Biochemist: A phenylalanine sits among leucines and isoleucines on a strand of our target, an outer membrane beta-barrel protein from Helicobacter. What suits a surface like that?

The target sequence is: MKKLSLSLLFAAGFAMSTQAASIMGFEISPEFGLGAGQTKQTISSADTNFKDYSVFGRIWLGAFDFVVAPQIKYDFNSYSNSDDNYRNLQYGVSAGYNIGLFVARLTPYVGVNYSSFNKFYKDTTAYNAGLKLKFDLIPISLGVLYTYQKPENEGTKQEVKMQSIQALLGVHF

The starting minibinder is: LDFDDDDDDDDDDDVVEMVENILDIAEELFEPYIKKLEEENPDDEEIKEQIRAMREIFKLFKELLIAFVKLFKDDN

Structure prediction before any mutation:
Amino acid sequence: MKKLSLSLLFAAGFAMSTQAASIMGFEISPEFGLGAGQTKQTISSADTNFKDYSVFGRIWLGAFDFVVAPQIKYDFNSYSNSDDNYRNLQYGVSAGYNIGLFVARLTPYVGVNYSSFNKFYKDTTAYNAGLKLKFDLIPISLGVLYTYQKPENEGTKQEVKMQSIQALLGVHF
Amino acid sequence: LDFDDDDDDDDDDDVVEMVENILDIAEELFEPYIKKLEEENPDDEEIKEQIRAMREIFKLFKELLIAFVKLFKDDN
């Protein structure tokens, strides 16, 4: 049928509504960025730390000071033994509130994501909390992101507590 | 000069270095935009004051991010 034409119409409609929402006091602000930090895995009382690099995208949709953001994030978790390296895909939604500062906005937010792994772990729900600083005059944001999830290890059937903390660098459009 | 280096905190240094590297990239992106603001608004004292405030906020937030990562790594 006409699924290809419908996809093109959908993309065009999204671009037009982005401009209209900005004019009518709604805000649409796509963001792409990088993250760096660590993921701590806890099994019983033993902790294992992984380096955590990420790439992410989210679209901030605002009305008044309230914002929501559909989001996607891909994490590369590395350990000293490369056989233990894994990748983690998360996608979901955050909601937050814009606090105006002099020359910047500060946005505390919380979110929920579906989380899947390339190996070792079953799919799970991840919860995030973060803080974003966006400068008013330039398209740069900085932030901190905390993520909590407890995926089951596919081999051992044990839940593994994963706590991630990352610095985020974003560019807004 | 100390040669008695026994314990290392390689994992701590690695994560902090990763965070410092991304913040260095952020600073390298920040400066061209600031420069453009200055070129487009010469002699605008309000813009000059806003730029100074942005640099101060950037520096403070960078320091807070590094400190927070260090504390959170130690605490769990």

Structural biologist: The binder lays two helices against the barrel's strands and neighboring loops. Every structure and outcome here is predicted by computer, with no binding measured.

Biochemist: The first mutant is F58I/N76D. Binder F58, in helix 2, rests against target F135 and L142, while the terminal N76 grazes target K40 and D47. What does the pair do to affinity?

Structural biologist: Lowers it, in the prediction, so the starting design remains the parent. No reliable pose emerges. Isoleucine may leave part of the ring's space empty, but the added negative charge could also matter.

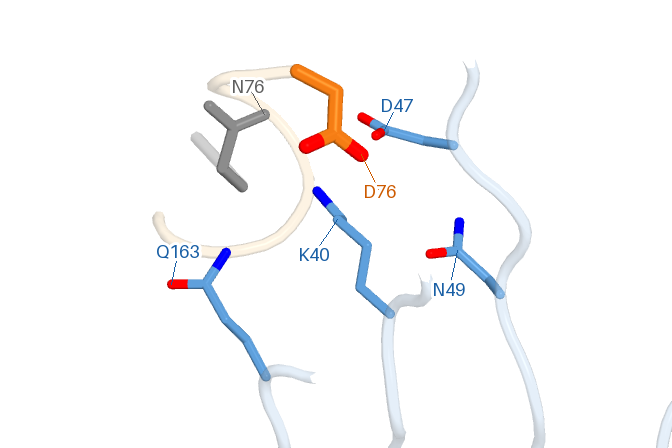
N76D, overlaid on the parent's pose near target K40 and D47, with the old side chain gray, the new one orange and target residues blue. Only one of the repeated predictions is pictured each time, with dashes for its possible hydrogen bonds; the description keeps to bonds found in a majority of the models.

Biochemist: Binder A26 touches target L169, and binder D75 just reaches target K40. Is A26I/D75Q a help, a hindrance or neither?

Structural biologist: A large predicted hindrance, with no trustworthy placement of the binder. A branched isoleucine may crowd a spot where alanine fits, though its effect can't be separated from that of D75Q.

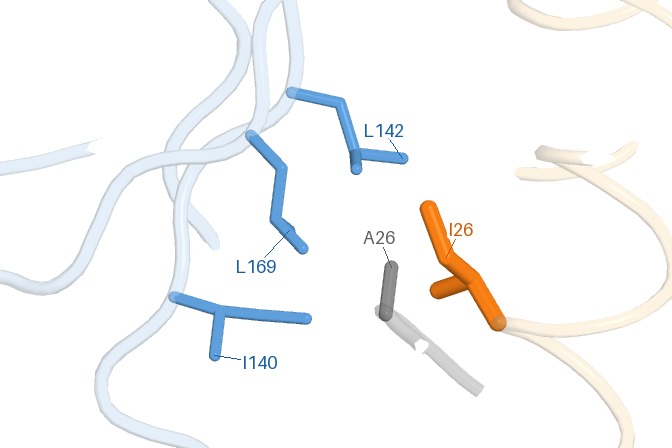
A26I beside target I140, L142 and L169.

Biochemist: Binder M54 meets target V103, F135 and L137, and binder F58 meets target F135 and L142. Does M54Q/F58M improve binding, or is it a liability?

Structural biologist: It's a severe liability in the model, and the pose is uncertain. Adding a polar amide while removing an aromatic ring probably weakens the nonpolar cover over target F135.

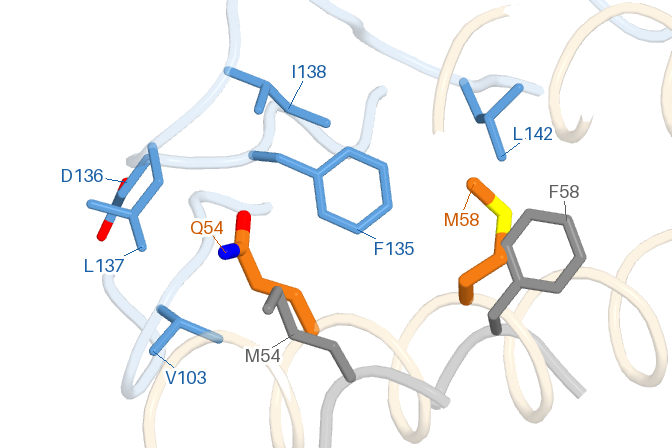
M54Q/F58M near target V103, F135, L137 and L142.

Biochemist: Binder I25 lies against target L169, and binder Q50 against target V103 and L137. Give me a call on I25L/Q50V: keep, cut or indifferent?

Structural biologist: Cut; predicted binding worsens. The leucine still meets target L169, but the valine reaches only target V103, and binder M54 also loses target L137. Thinner coverage of that loop leucine may be the cost.

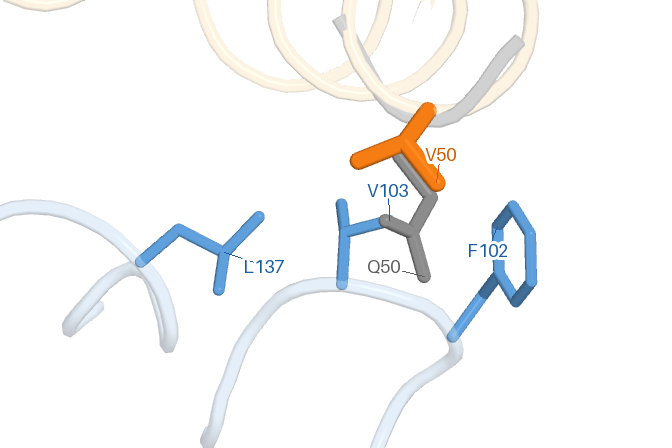
Q50V with target F102, V103 and L137.

Biochemist: Binder Y33 covers target I138, P139 and I140; binder L65 sits over target G143 and V144; binder K73 skims target Q38, K40 and N49. Gain, loss or no change from Y33K/L65Y/K73H?

Structural biologist: A large computed loss, without a dependable pose. Tyrosine could be too bulky where leucine lay close to the strand, but any of the three substitutions might contribute.

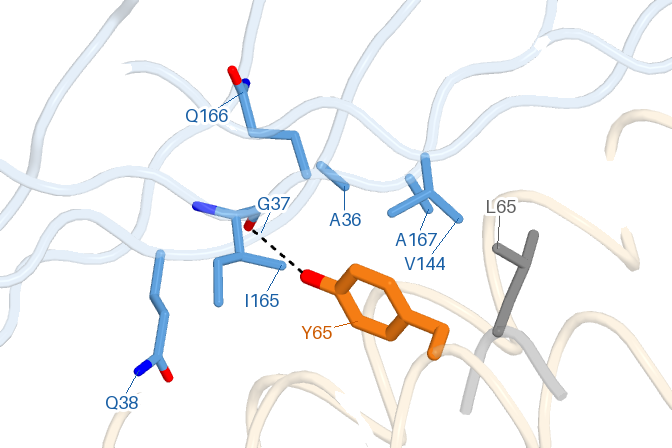
L65Y near target V144, I165 and A167.

Biochemist: Binder F72, late in helix 2, contacts target Y146 and I165. Does binding rise after F72W?

Structural biologist: Yes, it's predicted to rise, and this becomes the parent. Tryptophan keeps target I165 but loses Y146, and binder D14 loses its salt bridge to target K51. A larger ring with a polar NH may suit this mixed edge of the site, although the contacts don't explain the gain.

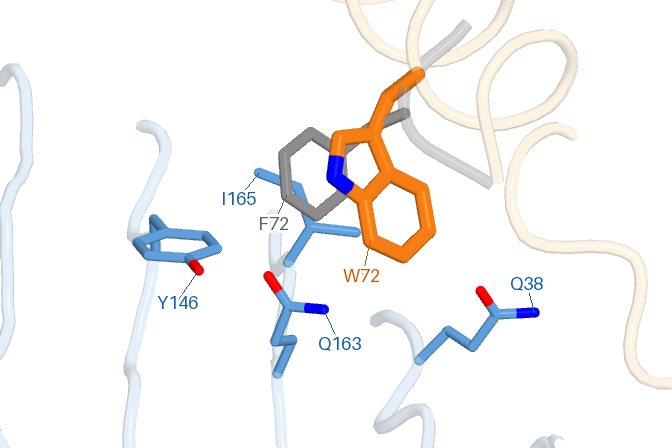
F72W among target Q38, Y146, Q163 and I165.

Biochemist: In this parent, binder L37 leans on target L137 and I138. What does L37E do to affinity?

Structural biologist: Lowers it sharply in the model, which no longer settles on a pose. Glutamate probably pays to shed water beside two hydrocarbon side chains that offer its charge nothing in return.

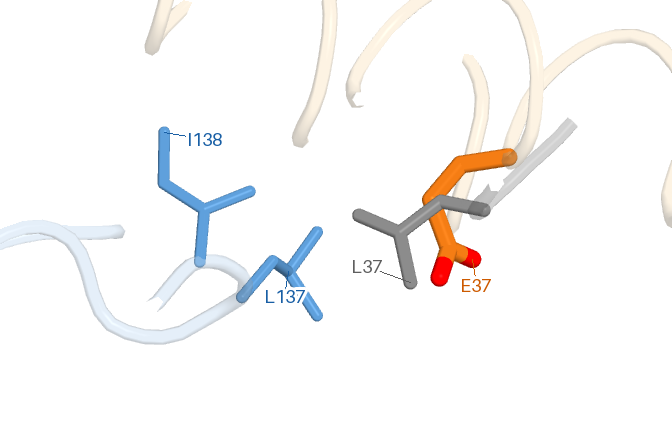
L37E beside target L137 and I138.

Biochemist: Binder I25 still touches target L169. What's your verdict on I25L alone: help, hindrance or neither?

Structural biologist: Neither, really; predicted binding is about level, and the parent stays. Leucine makes the same contact, so either shape seems to serve. That points toward Q50V in the earlier pair, though the parent was different then.

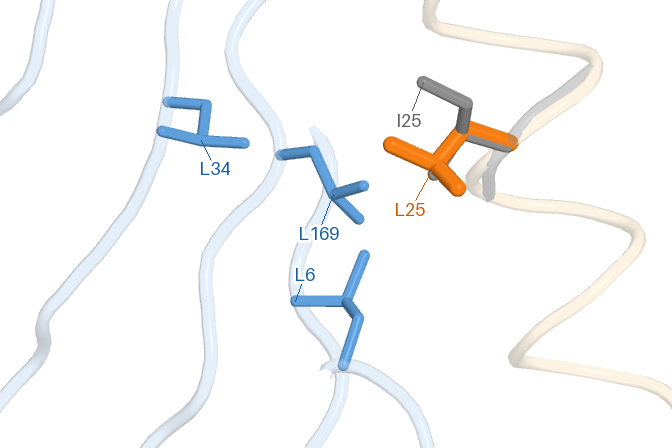
I25L near target L34 and L169, with the parent overlaid on the mutant's pose.

Biochemist: Binder D11 has no lasting partner, Y33 covers target I138, P139 and I140, and binder F68 meets target V144 and I165. Is D11L/Y33S/F68I an improvement or a liability?

Structural biologist: It improves predicted binding, and all three carry forward. Binder L11 still lacks a steady partner, S33 keeps only target I138, and binder I68 only target V144. Binder L23 gains target L142 and binder L65 gains target G143, while binder A53 loses target V103. Smaller side chains may let the helices settle closer, but no single substitution can claim the credit.

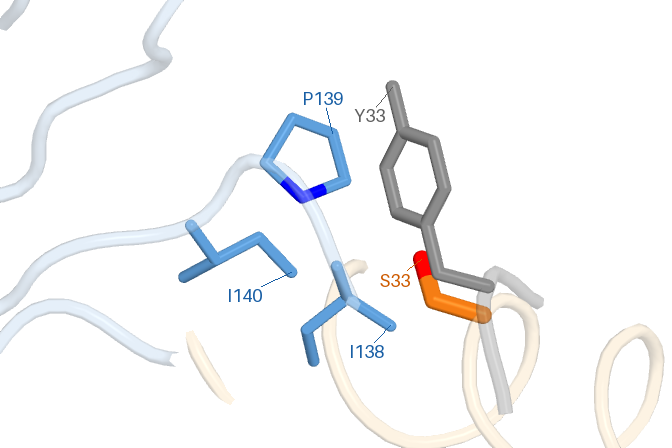
Y33S with target I138, P139 and I140.

Biochemist: Binder V19 touches target A167, binder E46 has no stable contact, and binder F61 spans target L106, L131, L133, L142 and G143. Keep, cut or indifferent on V19D/E46R/F61I?

Structural biologist: Cut; modelled binding worsens greatly, and the placement is unreliable. Burying aspartate against alanine and removing a broadly engaged ring are both plausible causes, and I can't exclude the charge reversal.

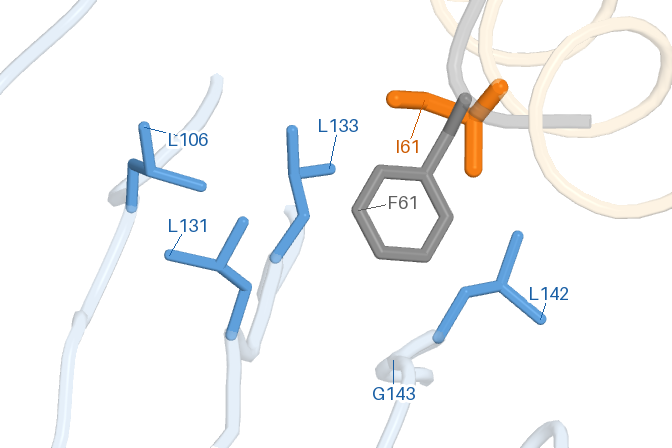
F61I among target L106, L131, L133 and L142.

Biochemist: Binder I22 lies across target L34, G35, A36, A167 and L169, while binder K36 makes no consistent contact. Gain, loss or no change from I22L/K36Q?

Structural biologist: A predicted gain, giving a new parent. Leucine keeps target A36, A167 and L169 and trades L34 and G35 for L168. Binder Q36 remains unengaged, and binder L29 loses target L169. Leucine may fit these strands better, and it favors a helix more than isoleucine does, but K36Q could contribute too.

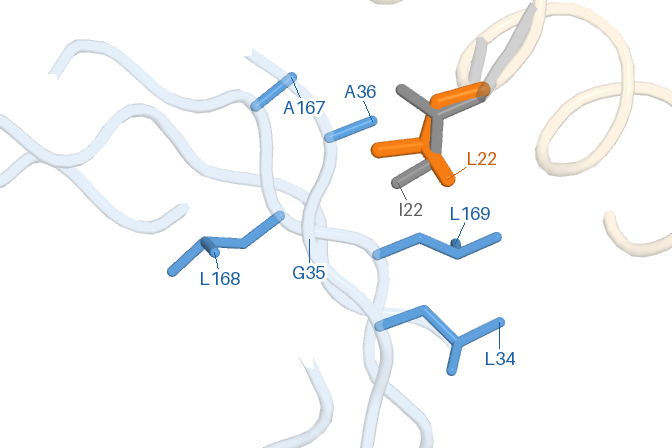
I22L near target A36, A167, L168 and L169.

Biochemist: Binder M18 contacts target G37, K51 and Y53. Does binding rise after M18V?

Structural biologist: No, it stays roughly flat in the prediction, so methionine remains. Valine keeps target G37 and Y53 and exchanges K51 for A36, which may be an even trade.

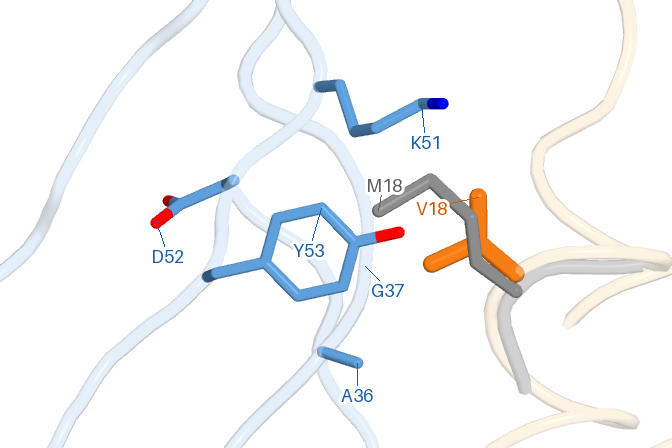
M18V with target A36, G37, K51 and Y53.

Biochemist: Binder V15 sits against target G37 and Q38, and binder E27 has no regular partner there. What does V15T/E27K do to affinity?

Structural biologist: Lowers the predicted affinity greatly. Threonine keeps both contacts and even hydrogen-bonds to target Q38, while the lysine finds no steady partner. Other contacts come and go, with binder F61 losing target L131 and binder W72 losing target K40. The hydrogen bond may not repay taking a hydroxyl out of water, but E27K clouds that reading.

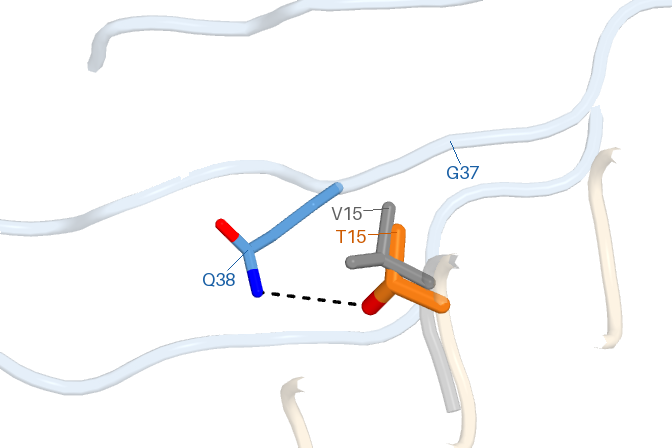
V15T beside target G37 and Q38, with the parent overlaid on the mutant's pose.

Biochemist: And V15S alone, replacing that same valine over target G37 and Q38: help, hindrance or neither?

Structural biologist: A major hindrance, as computed. Serine only brushes target G37, Q38 and K51. Despite some new contacts elsewhere, binder M18 loses target G37 and binder F61 loses target L131. Together with the threonine mutant, this suggests the position needs nonpolar bulk.

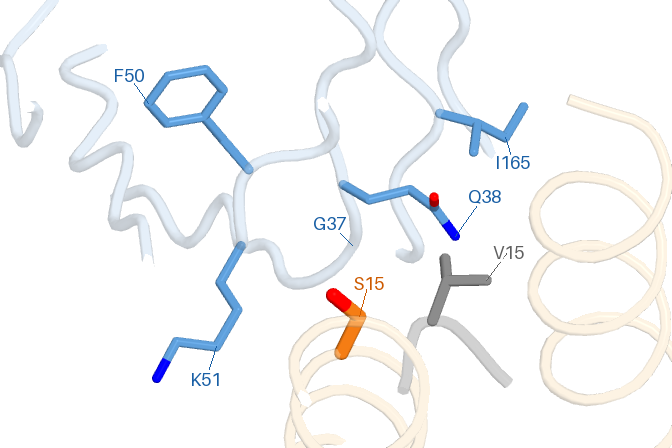
V15S near target G37, Q38 and K51.

Biochemist: Binder F30 presses on target F135 and I138, while binder K73 now has no persistent contact. Does F30I/K73L improve binding, or is it a liability?

Structural biologist: It's a predicted liability. Isoleucine keeps target I138 but swaps F135 for I140, and the leucine scarcely reaches target Q38. Binder L11 and A53 gain contacts, while F61 and W72 each shed a partner. Losing the ring-to-ring contact may matter, though F30I isn't isolated.

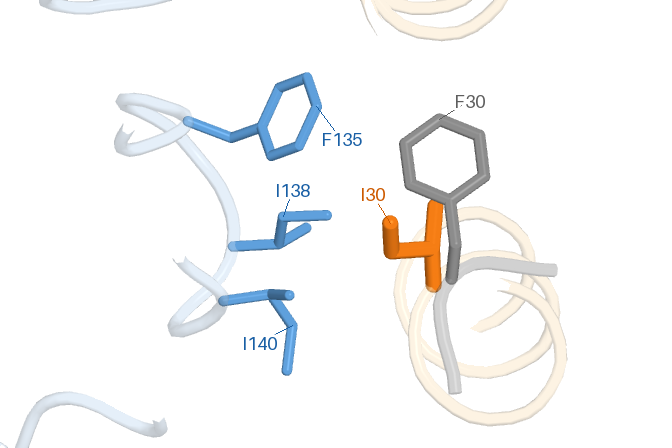
F30I with target F135, I138 and I140.

Biochemist: Binder Q50 touches target V103 and L137, and binder M54 reaches both of those plus target F135 and I138. Your call on Q50K/M54I: keep, cut or indifferent?

Structural biologist: Cut; binding is expected to worsen. Lysine retains the glutamine's partners, but isoleucine misses target I138, and binder F30 loses target F135. A shorter, branched residue may fit poorly where methionine threaded between the loops, though the new charge could share the blame.

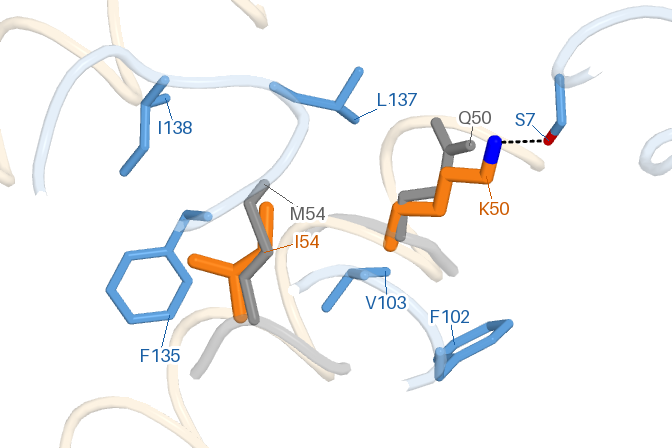
Q50K/M54I near target V103, F135, L137 and I138.

Biochemist: With binder M54 again spanning target V103, F135, L137 and I138, does binding rise after M54L?

Structural biologist: No, it falls in the prediction. Leucine holds target V103 and F135 but loses L137 and I138, and binder F61 loses target L131 and G143. Hydrophobicity alone seems insufficient. A need for methionine's flexible, nonpolar reach would fit the glutamine and isoleucine mutants too.

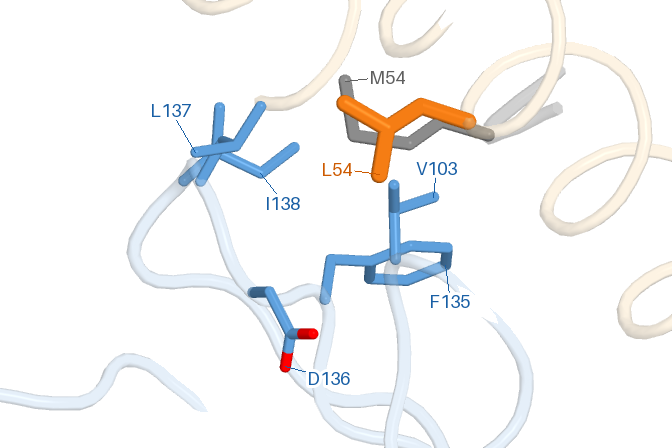
M54L among target V103, F135, L137 and I138.

Biochemist: Which design comes out best overall?

Structural biologist: The one carrying D11L/I22L/Y33S/K36Q/F68I/F72W. It is predicted to bind far better than the start, and its interface is modelled with confidence.

Its sequence is: LDFDDDDDDDLDDDVVEMVENLLDIAEELFEPSIKQLEEENPDDEEIKEQIRAMREIFKLFKELLIAIVKLWKDDN

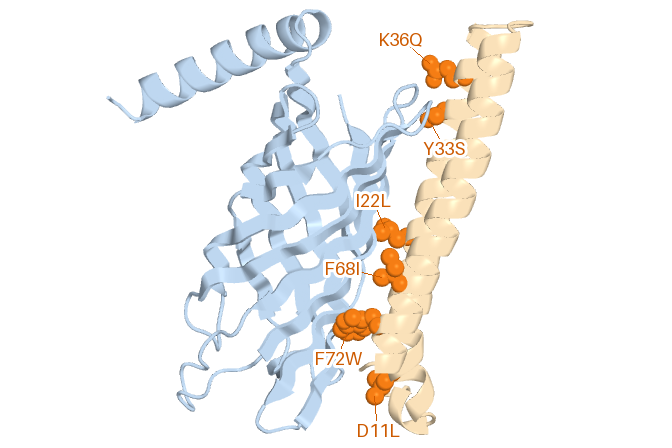
The final complex, with the target pale blue, the binder pale orange and side chains that differ from the start as orange spheres.

Biochemist: So what does this target want from a binder?

Structural biologist: The predictions favor a continuous nonpolar face shaped to the barrel. Binder F30, M54, I57 and F58 gather around target F135, while binder F61 spreads over the neighboring leucines. Single substitutions give the clearest preferences in the binder: long, flexible methionine at 54, nonpolar leucine at 37 against the loop, and valine at 15 over target G37 and Q38. Tryptophan is favored at binder position 72, where it finally lies against target Q38, K40 and I165.

Combined substitutions give softer support for binder rings at 30, 58 and 61, small alanine at 26, leucine at 22, a long side chain at 50, and smaller residues at 33 and 68. Binder position 18 tolerates valine, and 25 tolerates leucine. The predictions argue against putting charges or hydroxyls in place of the aliphatic contacts, shortening the methionine at 54 and, more tentatively, adding bulk at binder positions 26 and 65, where the helices run close to the strands.